Reading Sequence Changes at an Antibody Interface: Maturing an Fv Against KWG Leptospira

The target is KWG Leptospira from Moraxella lacunata, in a sequence that may be one domain of the protein. The binder is an antibody Fv, written here as its heavy chain (HC) and light chain (LC). The structures and the binding outcomes below are all computed; none has been measured in a laboratory.

Target sequence: MMKTLIKPLMLALSLLPLSALGCEMPEMSEYDTVSCLVDDLAKVAKNNKWGFAHKNGKQIIPIQYDDVLDFKEGLVGVSQNGKWGYIDKTGKMIIPIQYDFAFNFL

Starting design, HC then LC: VH: QVQLQESGPGLVKPSQTLSLSCTVSGGSITEDFYFWSWIRQYPGKGLEWIGYIADTGLAFYNPSLKSRITISQHTSENQFSLKLNSVTVADTAVYYCARLSVAGGPQFAFDIWGQGTMVTVSS VL: QSVLTQPPSASGSPGQSVTISCTGTSSDVRLLALVSWYQHHPGKAPKLIISEVSKRPSGVPDRFSGSKSGNTASLTVSGLQAEDEAEYYCSSLAYLLRPVFGGGTKLTVL

Co-folded model of the target and the binder:
């Protein structure tokens, strides 16, 4: 019953079909959710909060945000309490979290 | 009272690099949540954004110019600069530096501008 | 090519109201969320007159007002005065921190 269902569980954690991604998905069991790597960083989630971790396991951006977008041009959108702002890859605040919408649209 | 002033040559020959500086007085270019910007106006035409550099040193460029521009921060002089490579007559314009406020005051607006400097690209 | 379209000219008589439009070429409603307006007298620095669609910075007369409806932002200058004769530009930063400017409107006071 509890045999290798962990492997299907890993697939079930992804809401995206694995066959469509074609990306490197790191194994970091301490997190509820782990994204594909982009520039050696993955989105990581625990208890419905988000941060970023390096592929070596180091948490670069602490888990603290209600939501995060994808990095674009060295910036990533982050949200807290329904407001959006932007941080760089080191976690420095570039645009403060005070906007009702994300700027991540091209 | 923050003020911006452009400086640099008024005449540049084709194929050369245009170099401009913007001196900030009455405030610091490292003050949080300001982007320091270059904008130009062609003779008898509208405004074009060239690029900006955040207070943290992260730079963003107009995609149409990206291969030719560098914007740099010079914090010890309280200045930021524009280099535009391989200029042609099409780069003849008035060049403005401007402060973009991303928070605090007028959000996402160029709230302080320099007087502009005319740059002519000619043989 | 500008994603913000302005009429090339507008005119009005002293004391009247003039409205200058700024229309997005995209149906993305976020394009107009952070519209700003600039007044530019030739030979001088451009001046911010409206930010965030409708907010006036300190020192801008209340006869300048901004609004938006659908895919169009508008600048209205009421009580038109001779010094209002200038070029007016709309701008937006809604596209991934990439500011764009409208083509500008030359306002003539008759």
């Amino acid at each position: 019953m509890m045999k290798t269902l962990i492997k299907p569980l890993m697939l079930a954690l992804s809401l995206l079909p694995l066959s469509a991604l074609g990306c490197e998905m790191p194994e970091m069991s301490e997190y509820d959710t782990v994204s594909c790597l982009v520039d050696d960083l993955a989105k990581v989630a625990k208890n419905n909060k988000w941060g970023f971790a390096h592929k070596n396991g180091k948490q670069i951006i602490p888990i603290q945000y209600d939501d995060v977008l994808d990095f674009k041009e060295g910036l990533v959108g982050v949200s807290q309490n329904g407001k959006w702002g932007y941080i760089d890859k080191t976690g420095k605040m570039i645009i403060p979290i005070q906007y009702d919408f994300a700027f991540n649209f091209l | 009272q923050v003020q911006l002033q452009e400086s640099g040559p008024g005449l540049v020959k084709p194929s050369q690099t245009l170099s401009l500086s913007c001196t900030v007085s009455g405030g610091s270019i490292t003050e949080d949540f300001y982007f320091w910007s270059w904008i130009r106006q062609y003779p008898g035409k509208g405004l074009e954004w060239i690029g900006y550099i955040a207070d943290t040193g992260l730079a963003f460029y107009n995609p149409s110019l990206k291969s030719r521009i560098t914007i740099s921060q010079h914090t010890s002089e309280n200045q930021f600069s524009l280099k535009l490579n391989s200029v042609t007559v099409a780069d003849t314009a008035v060049y403005y530096c401007a402060r973009l406020s991303v928070a605090g005051g007028p959000q996402f607006a160029f709230d302080i501008w320099g007087q502009g400097t005319m740059v002519t690209v000619s043989s | 090519q500008s994603v913000l379209t302005q009429p090339p000219s507008a005119s009005g008589s002293p004391g009247q109201s003039v409205t200058i439009s700024c229309t997005g070429t995209s149906s993305d409603v976020r394009l107009l969320a952070l519209v700003s307006w600039y007044q530019h007298h030739p030979g001088k620095a451009p001046k911010l007159i409206i930010s965030e669609v409708s907010k006036r910075p300190s020192g801008v007369p209340d006869r300048f007002s901004g609004s938006k409806s659908g895919n169009t932002a508008s600048l209205t200058v009421s009580g038109l005065q001779a010094e209002d004769e200038a070029e007016y530009y709309c701008s937006s930063l809604a596209y991934l921190l990439r500011p764009v400017f409208g083509g500008g409107t030359k306002l003539t006071v008759l």

Residues are numbered sequentially along each chain as shown, not by an antibody numbering scheme.

The starting design sits on a largely hydrophobic, loop-rich surface of the target. HC Phe33 and Phe35, in CDR-H1, lie against target Met93, Ile94 and Pro96. In CDR-H2, HC Thr56 meets target Ile94, while HC Leu58 and Phe60 cover target Leu75. CDR-H3 reaches the middle of the site, where HC Phe108 nestles among target Ile95, Tyr99 and Phe103. The light chain covers the far side: LC Ala33 and Leu34 touch target Phe101, and LC Leu96 and Leu97 reach target Leu106, Leu75 and Ile95. Each design below changes the best version so far, called the baseline.

1. The first design carries two changes, HC Phe35→Tyr in CDR-H1 and HC Val102→Ile in CDR-H3. Phe35 rests on target Ile94, and Val102 makes a backbone hydrogen bond to target Tyr99. The new design is less likely to bind, by the model, so the baseline stays. Neither new residue is placed reliably at the interface. Tyrosine adds a polar hydroxyl where phenylalanine met an oily isoleucine, which may contribute, but the two changes cannot be separated.

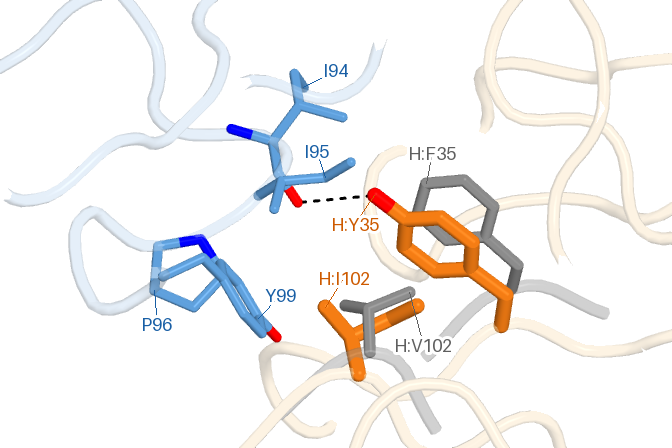
HC Phe35→Tyr and Val102→Ile near target Ile94, Ile95, Pro96 and Tyr99, with the old side chains gray, the new ones orange and the target blue. The close-ups each come from a single predicted structure, whose polar contacts are dashed; the discussion ignores those that don't recur across predictions.

2. Here HC Phe33→Val in CDR-H1 is paired with LC Ala94→Val in CDR-L3. Phe33 lies across target Met93, Ile94 and Pro96, whereas Ala94 only grazes target Phe103 and Phe105. Predicted affinity is lower, and the baseline is kept. The model gives no dependable position for either valine. At position 33, valine offers much less surface than phenylalanine to cover the same hydrophobic patch, a likely but unisolated cause.

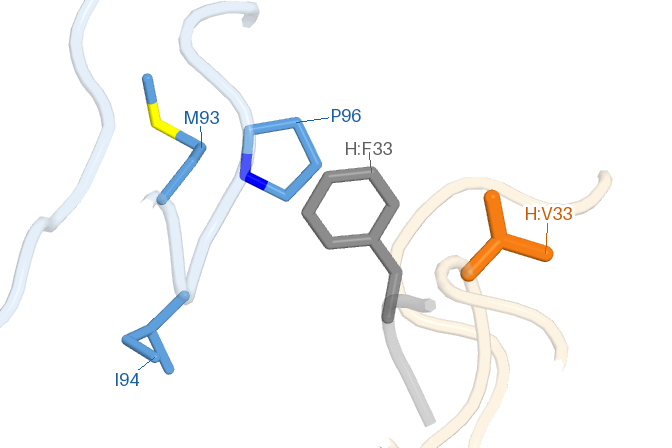
HC Phe33→Val beside target Met93, Ile94 and Pro96.

3. A single change, LC Tyr95→Asp, falls in CDR-L3. Tyr95 has no lasting contact with the target. By the model, the design is about as likely to bind as before, and the baseline does not move. Asp95 makes no lasting contact either, although HC Phe108 loses its packing on target Phe103. The near-level result is consistent with a side chain that contributes little directly in this pose.

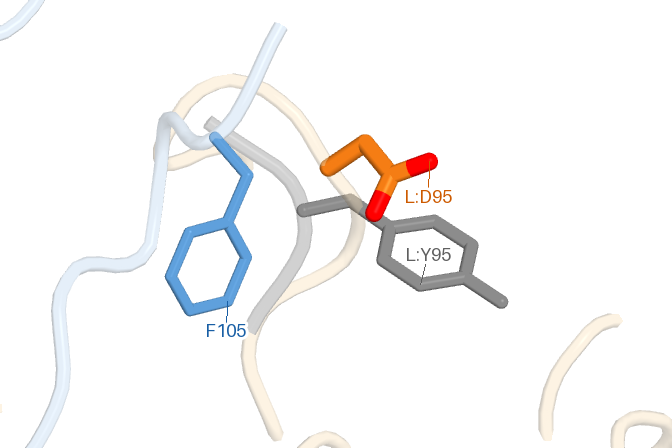
LC Tyr95→Asp, with target Phe105 nearby.

4. The next design makes one change in CDR-L3, LC Leu97→Thr. Leu97 packs against target Leu75 and Ile95. Predicted affinity is essentially unchanged, so the baseline remains in place. Thr97 gives up those partners and settles on target Phe105, while neighboring LC Leu96 picks up target Ile95. That compensation may explain why a smaller, more polar residue is tolerated here.

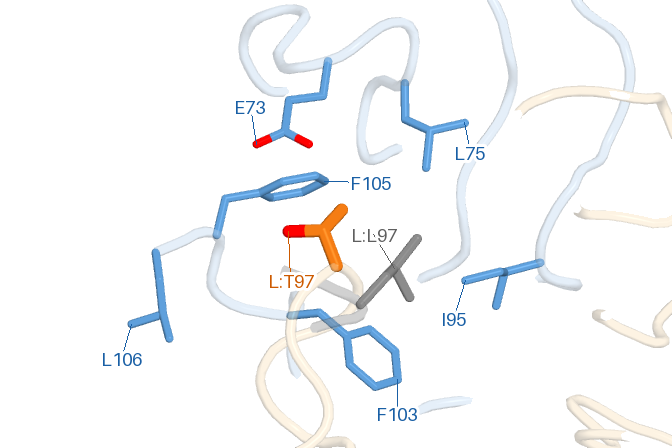
LC Leu97→Thr among target Glu73, Leu75, Ile95, Phe103, Phe105 and Leu106.

5. Two CDR-H3 changes come together: HC Ala103→Ile and HC Phe108→Gln. Ala103 touches target Pro96, and Phe108 packs on target Ile95, Tyr99 and Phe103. The model rates this design less likely to bind, and the baseline holds. Ile103 makes only slight contact with target Gln98 and Tyr99. Gln108 hydrogen-bonds to Tyr99 and packs on it, but no longer covers Ile95 or Phe103. LC Tyr95 gains target Asn104, while HC Gln107 loses Tyr99. A polar glutamine probably cannot replace phenylalanine's hydrophobic cover, though Ile103 may share the blame.

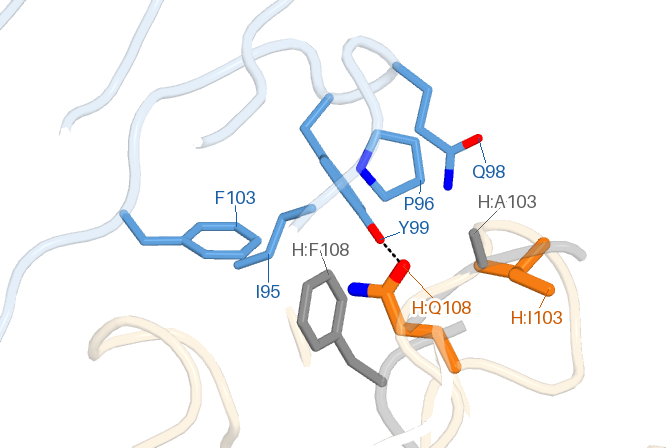
HC Ala103→Ile and Phe108→Gln near target Ile95, Pro96, Gln98, Tyr99 and Phe103.

6. CDR-H3 changes again, with HC Ala103→Glu and HC Gln107→Pro. Ala103 packs on target Pro96, and Gln107 on target Tyr99. The outcome is close to level: predicted affinity barely differs, and the baseline stays. Glu103 keeps its contact with Pro96, while Pro107 touches Tyr99 only lightly. Elsewhere, HC Phe35 reaches target Ile95, and LC Asp28 and Leu31 reach target Phe105. These added contacts bring no clear predicted gain, and the contacts alone do not say why.

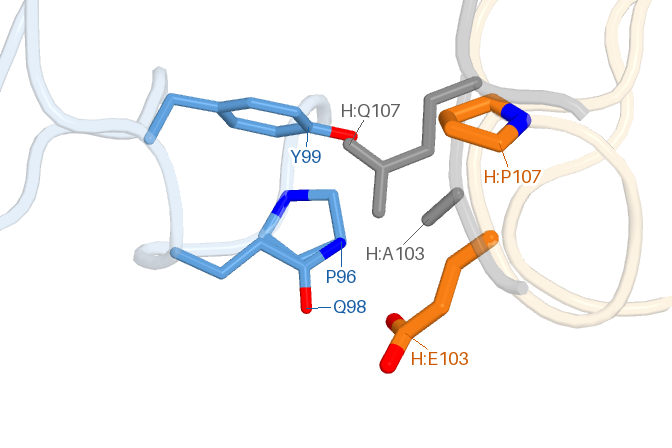
HC Ala103→Glu and Gln107→Pro near target Pro96, Gln98 and Tyr99.

7. This design combines HC Phe35→Asn in CDR-H1 with HC Phe108→Ile in CDR-H3. Phe35 sits on target Ile94; Phe108 fills the space between target Ile95, Tyr99 and Phe103. It is far less likely to bind, by the model, and the baseline is retained. Neither replacement has a trustworthy position at the interface. Both changes remove an aromatic ring from a hydrophobic surface, and asparagine is polar as well, so a loss of hydrophobic cover is the probable reason. The share of each is unknown.

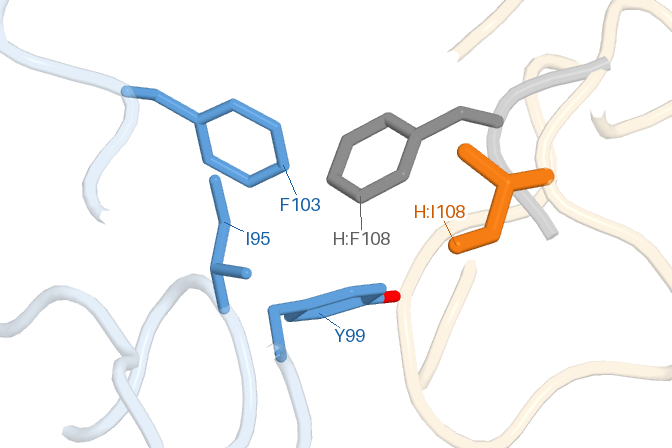
HC Phe108→Ile near target Ile95, Tyr99 and Phe103, with the variant laid onto the earlier design's pose.

8. HC Ala103→Gly in CDR-H3 is joined by LC Tyr95→Pro in CDR-L3. Ala103 packs on target Pro96, and Tyr95 has no lasting target contact. Predicted affinity is higher, and this design becomes the new baseline. Gly103 only brushes target Pro96, Gln98 and Tyr99, but Pro95 forms a backbone-to-backbone hydrogen bond with target Asn104. HC Asp55 also gains a salt bridge with target Lys92, HC Phe35 reaches Ile95 and HC Leu58 reaches Gly74, while LC Leu34 loses Phe103. The opposite charges of Asp55 and Lys92 plausibly help, but credit cannot be divided between the two changes.

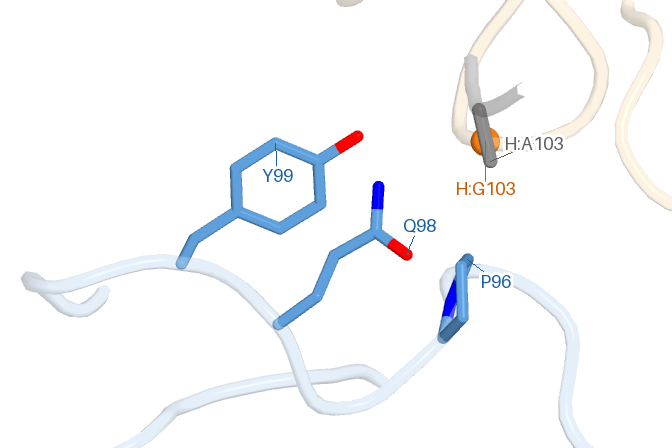
HC Ala103→Gly near target Pro96, Gln98 and Tyr99.

9. One change is made in CDR-H2, HC Leu58→Ile. In the baseline, Leu58 packs on target Gly74 and Leu75. The model sees little difference in binding, and the baseline is not replaced. Ile58 makes only light contact with target Glu73, Gly74, Leu75 and Asp88, and LC Arg98 loses a salt bridge with Glu73. Leucine and isoleucine are similar in size and equally nonpolar, which may be why the exchange costs so little.

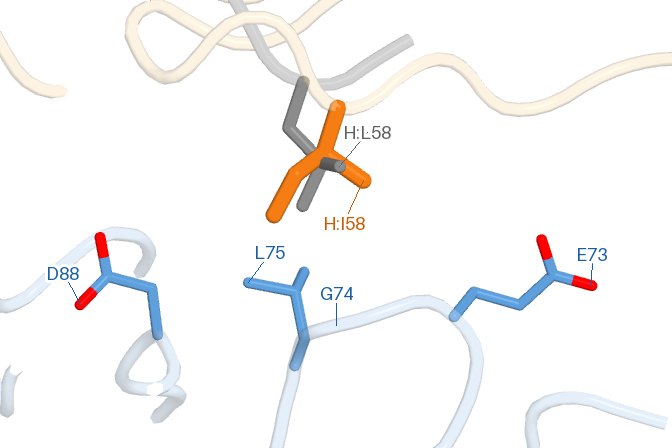
HC Leu58→Ile beside target Glu73, Gly74, Leu75 and Asp88.

10. HC Gln107→Pro returns, this time alone and on the current baseline. Gln107 packs on target Tyr99. This design is more likely to bind, by the model, and becomes the baseline. Pro107 packs on the same tyrosine, so the contacts do not explain the gain. Proline restricts the backbone, and a steadier CDR-H3 loop is one possible reason.

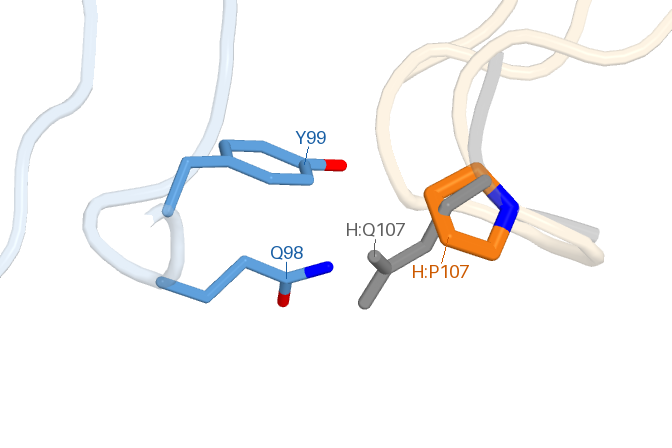
HC Gln107→Pro near target Gln98 and Tyr99.

11. HC Phe35→Tyr appears again, now with HC Phe108→Glu. Phe35 packs on target Ile94 and Ile95, and Phe108 on target Ile95, Tyr99 and Phe103. Predicted affinity is far lower, leaving the baseline as it was. Neither new side chain can be placed with confidence. Glutamate puts a negative charge where an aromatic ring met mostly hydrophobic neighbors, a likely source of much of the loss, although Tyr35 changes at the same time.

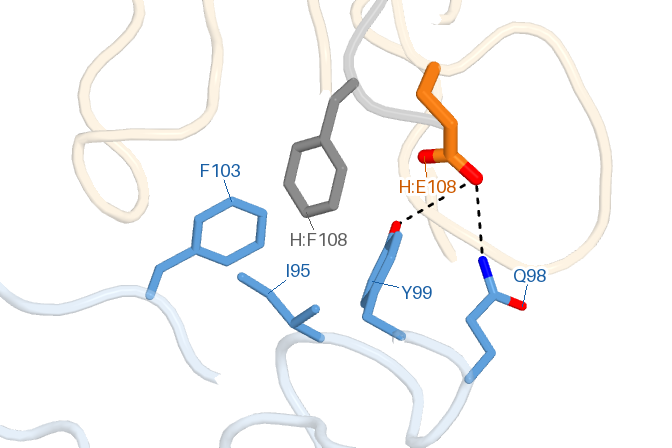
HC Phe108→Glu near target Ile95, Gln98, Tyr99 and Phe103.

12. Two tryptophans enter, through HC Val102→Trp in CDR-H3 and LC Ala33→Trp in CDR-L1. Val102 packs on target Ile95 and makes a backbone hydrogen bond to target Tyr99; Ala33 packs on target Phe101. By the model, binding becomes less likely, and the baseline stands. The new residues do gain contacts: Trp102 adds packing on Tyr99 and a backbone hydrogen bond to Gln98, and Trp33 adds Asp100. Yet HC Phe108 loses Tyr99 and Phe103, and LC Arg30 loses a hydrogen bond to the backbone of target Ala102. The added bulk may disturb better-placed neighbors.

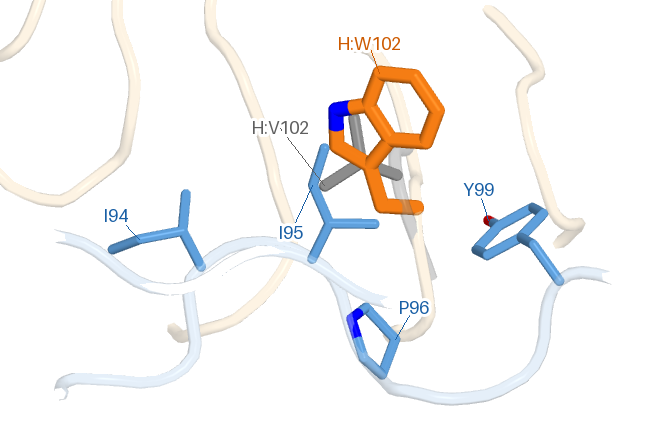
HC Val102→Trp near target Ile94, Ile95, Pro96 and Tyr99.

13. The light chain takes both changes here, LC Leu34→Tyr in CDR-L1 and LC Leu96→Gly in CDR-L3. Leu34 packs on target Tyr99 and Phe101, and Leu96 on target Asn104 and Leu106. Predicted affinity rises, and the design becomes the baseline. Tyr34 keeps its partners and adds Phe103, while Gly96 forms a backbone-to-backbone hydrogen bond with Phe103. LC Asp28 and Arg30 gain Phe105, and LC Leu93 gains Phe103. In exchange, Arg30 loses hydrogen bonds to Asn104 and the backbone of Ala102, and LC Ala94 loses Phe101. An aromatic ring suits this aromatic cluster, a plausible part of the gain, but Gly96 may matter equally.

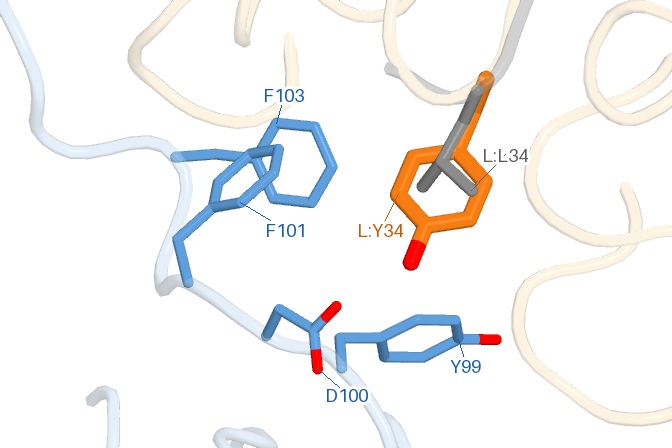
LC Leu34→Tyr among target Tyr99, Asp100, Phe101 and Phe103.

14. HC Val102→Ser in CDR-H3 is combined with LC Leu93→Trp in CDR-L3. Val102 packs on target Ile95 and holds its backbone hydrogen bond to target Tyr99; Leu93 packs on target Phe103. The design is less likely to bind, by the model, and the baseline carries on. Ser102 keeps both interactions and adds a side-chain hydrogen bond to the backbone of Ile94, but Trp93 has no lasting target contact. HC Phe108 and LC Gly96 and Leu97 gain contacts with Phe105, while HC Phe35 loses Ile95, HC Phe60 loses Glu73 and LC Asp28 loses Phe105. Tryptophan's size may fit poorly at position 93, but this pair cannot prove it.

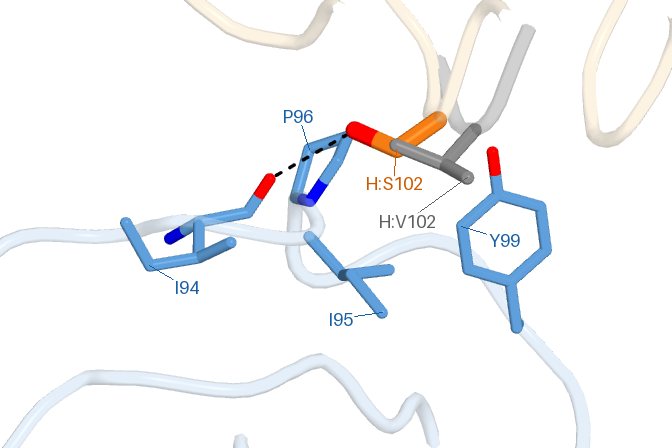
HC Val102→Ser near target Ile94, Ile95, Pro96 and Tyr99.

15. LC Leu93→Trp recurs, now beside LC Asp28→Val in CDR-L1. Asp28 packs on target Phe105, and Leu93 on target Phe103. Predicted affinity is again lower, and the baseline is unchanged. Neither Val28 nor Trp93 keeps a lasting target contact. LC Leu31 gains Phe103 and LC Leu97 gains Phe105, but LC Arg30 loses Phe101 and Phe105, and LC Pro95 loses Phe105. Poor accommodation of the bulky Trp93 remains a reasonable inference, with Val28 a possible contributor.

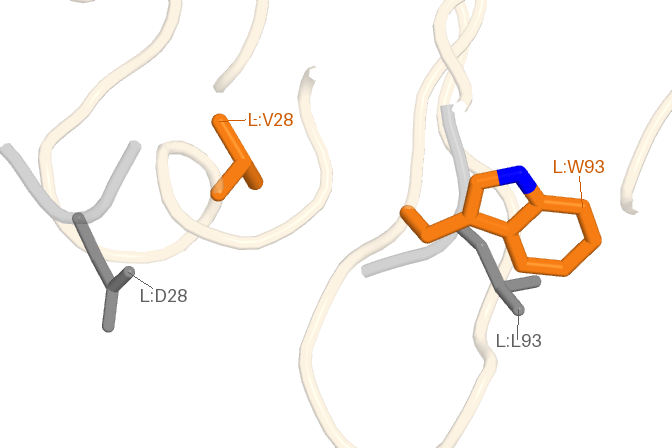
LC Asp28→Val and Leu93→Trp, with the old binder laid onto the new pose and no target residue close enough to be drawn.

16. A single change, LC Tyr34→Trp, tests another aromatic residue in CDR-L1. Tyr34 packs on target Tyr99, Phe101 and Phe103. The model makes this design less likely to bind, so the baseline is kept. Trp34 holds Tyr99 and Phe101 but loses Phe103. HC Asp32 also loses its salt bridge with target Lys92, and LC Asp28 and Arg30 lose Phe105. Aromatic character alone is evidently not enough in the model; tryptophan's larger size may be what upsets the fit.

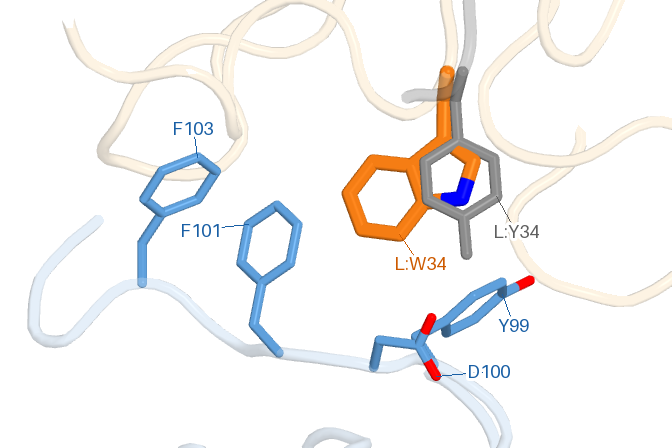
LC Tyr34→Trp among target Tyr99, Asp100, Phe101 and Phe103.

The best design is therefore the one from paragraph 13. It carries HC Ala103→Gly and Gln107→Pro with LC Leu34→Tyr, Tyr95→Pro and Leu96→Gly, and its predicted affinity is far higher than that of the starting design.

Final design, HC then LC: VH: QVQLQESGPGLVKPSQTLSLSCTVSGGSITEDFYFWSWIRQYPGKGLEWIGYIADTGLAFYNPSLKSRITISQHTSENQFSLKLNSVTVADTAVYYCARLSVGGGPPFAFDIWGQGTMVTVSS VL: QSVLTQPPSASGSPGQSVTISCTGTSSDVRLLAYVSWYQHHPGKAPKLIISEVSKRPSGVPDRFSGSKSGNTASLTVSGLQAEDEAEYYCSSLAPGLRPVFGGGTKLTVL

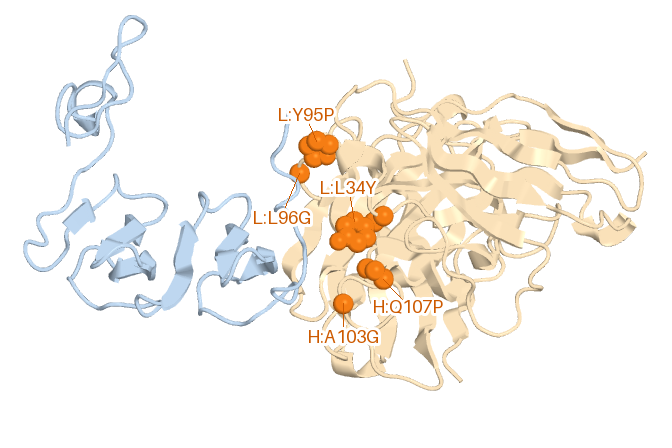
The whole final complex, with the target pale blue, the binder pale orange and the side chains that differ from the start shown as orange spheres.

What this target wants from a binder, according to the predictions, is a broad hydrophobic and aromatic surface with well-fitted loops. HC Phe33, Phe35 and Phe108 carry much of the heavy-chain interface, over target Met93 to Pro96, Tyr99 and Phe103. Every replacement tried at these positions goes with a lower prediction, and the largest losses come when Phe35 and Phe108 change together. Each was always changed with a partner, so their separate weights are unknown, but the predictions favor keeping all three as phenylalanine and avoiding polar or charged residues there.

HC Val102 is also best left alone: isoleucine, tryptophan and serine all accompany losses, though never by themselves. At HC 107, proline is favored when changed alone, while its earlier pairing with Glu103 is neutral. HC Leu58 needs a nonpolar side chain of moderate size, and isoleucine serves about as well.

On the light chain, position 34 favors tyrosine over tryptophan against target Tyr99, Phe101 and Phe103. Leu93 is better kept than exchanged for tryptophan, with the doubt that both attempts included another change. LC 97 tolerates threonine. Glycine at HC 103 and LC 96 and proline at LC 95 belong to favored combinations, but their individual value is not isolated. Acidic HC residues near target Lys92 offer a suitable opposite charge. Above all, the predictions advise against adding bulk simply to gain contact, since a larger side chain can cost its neighbors theirs.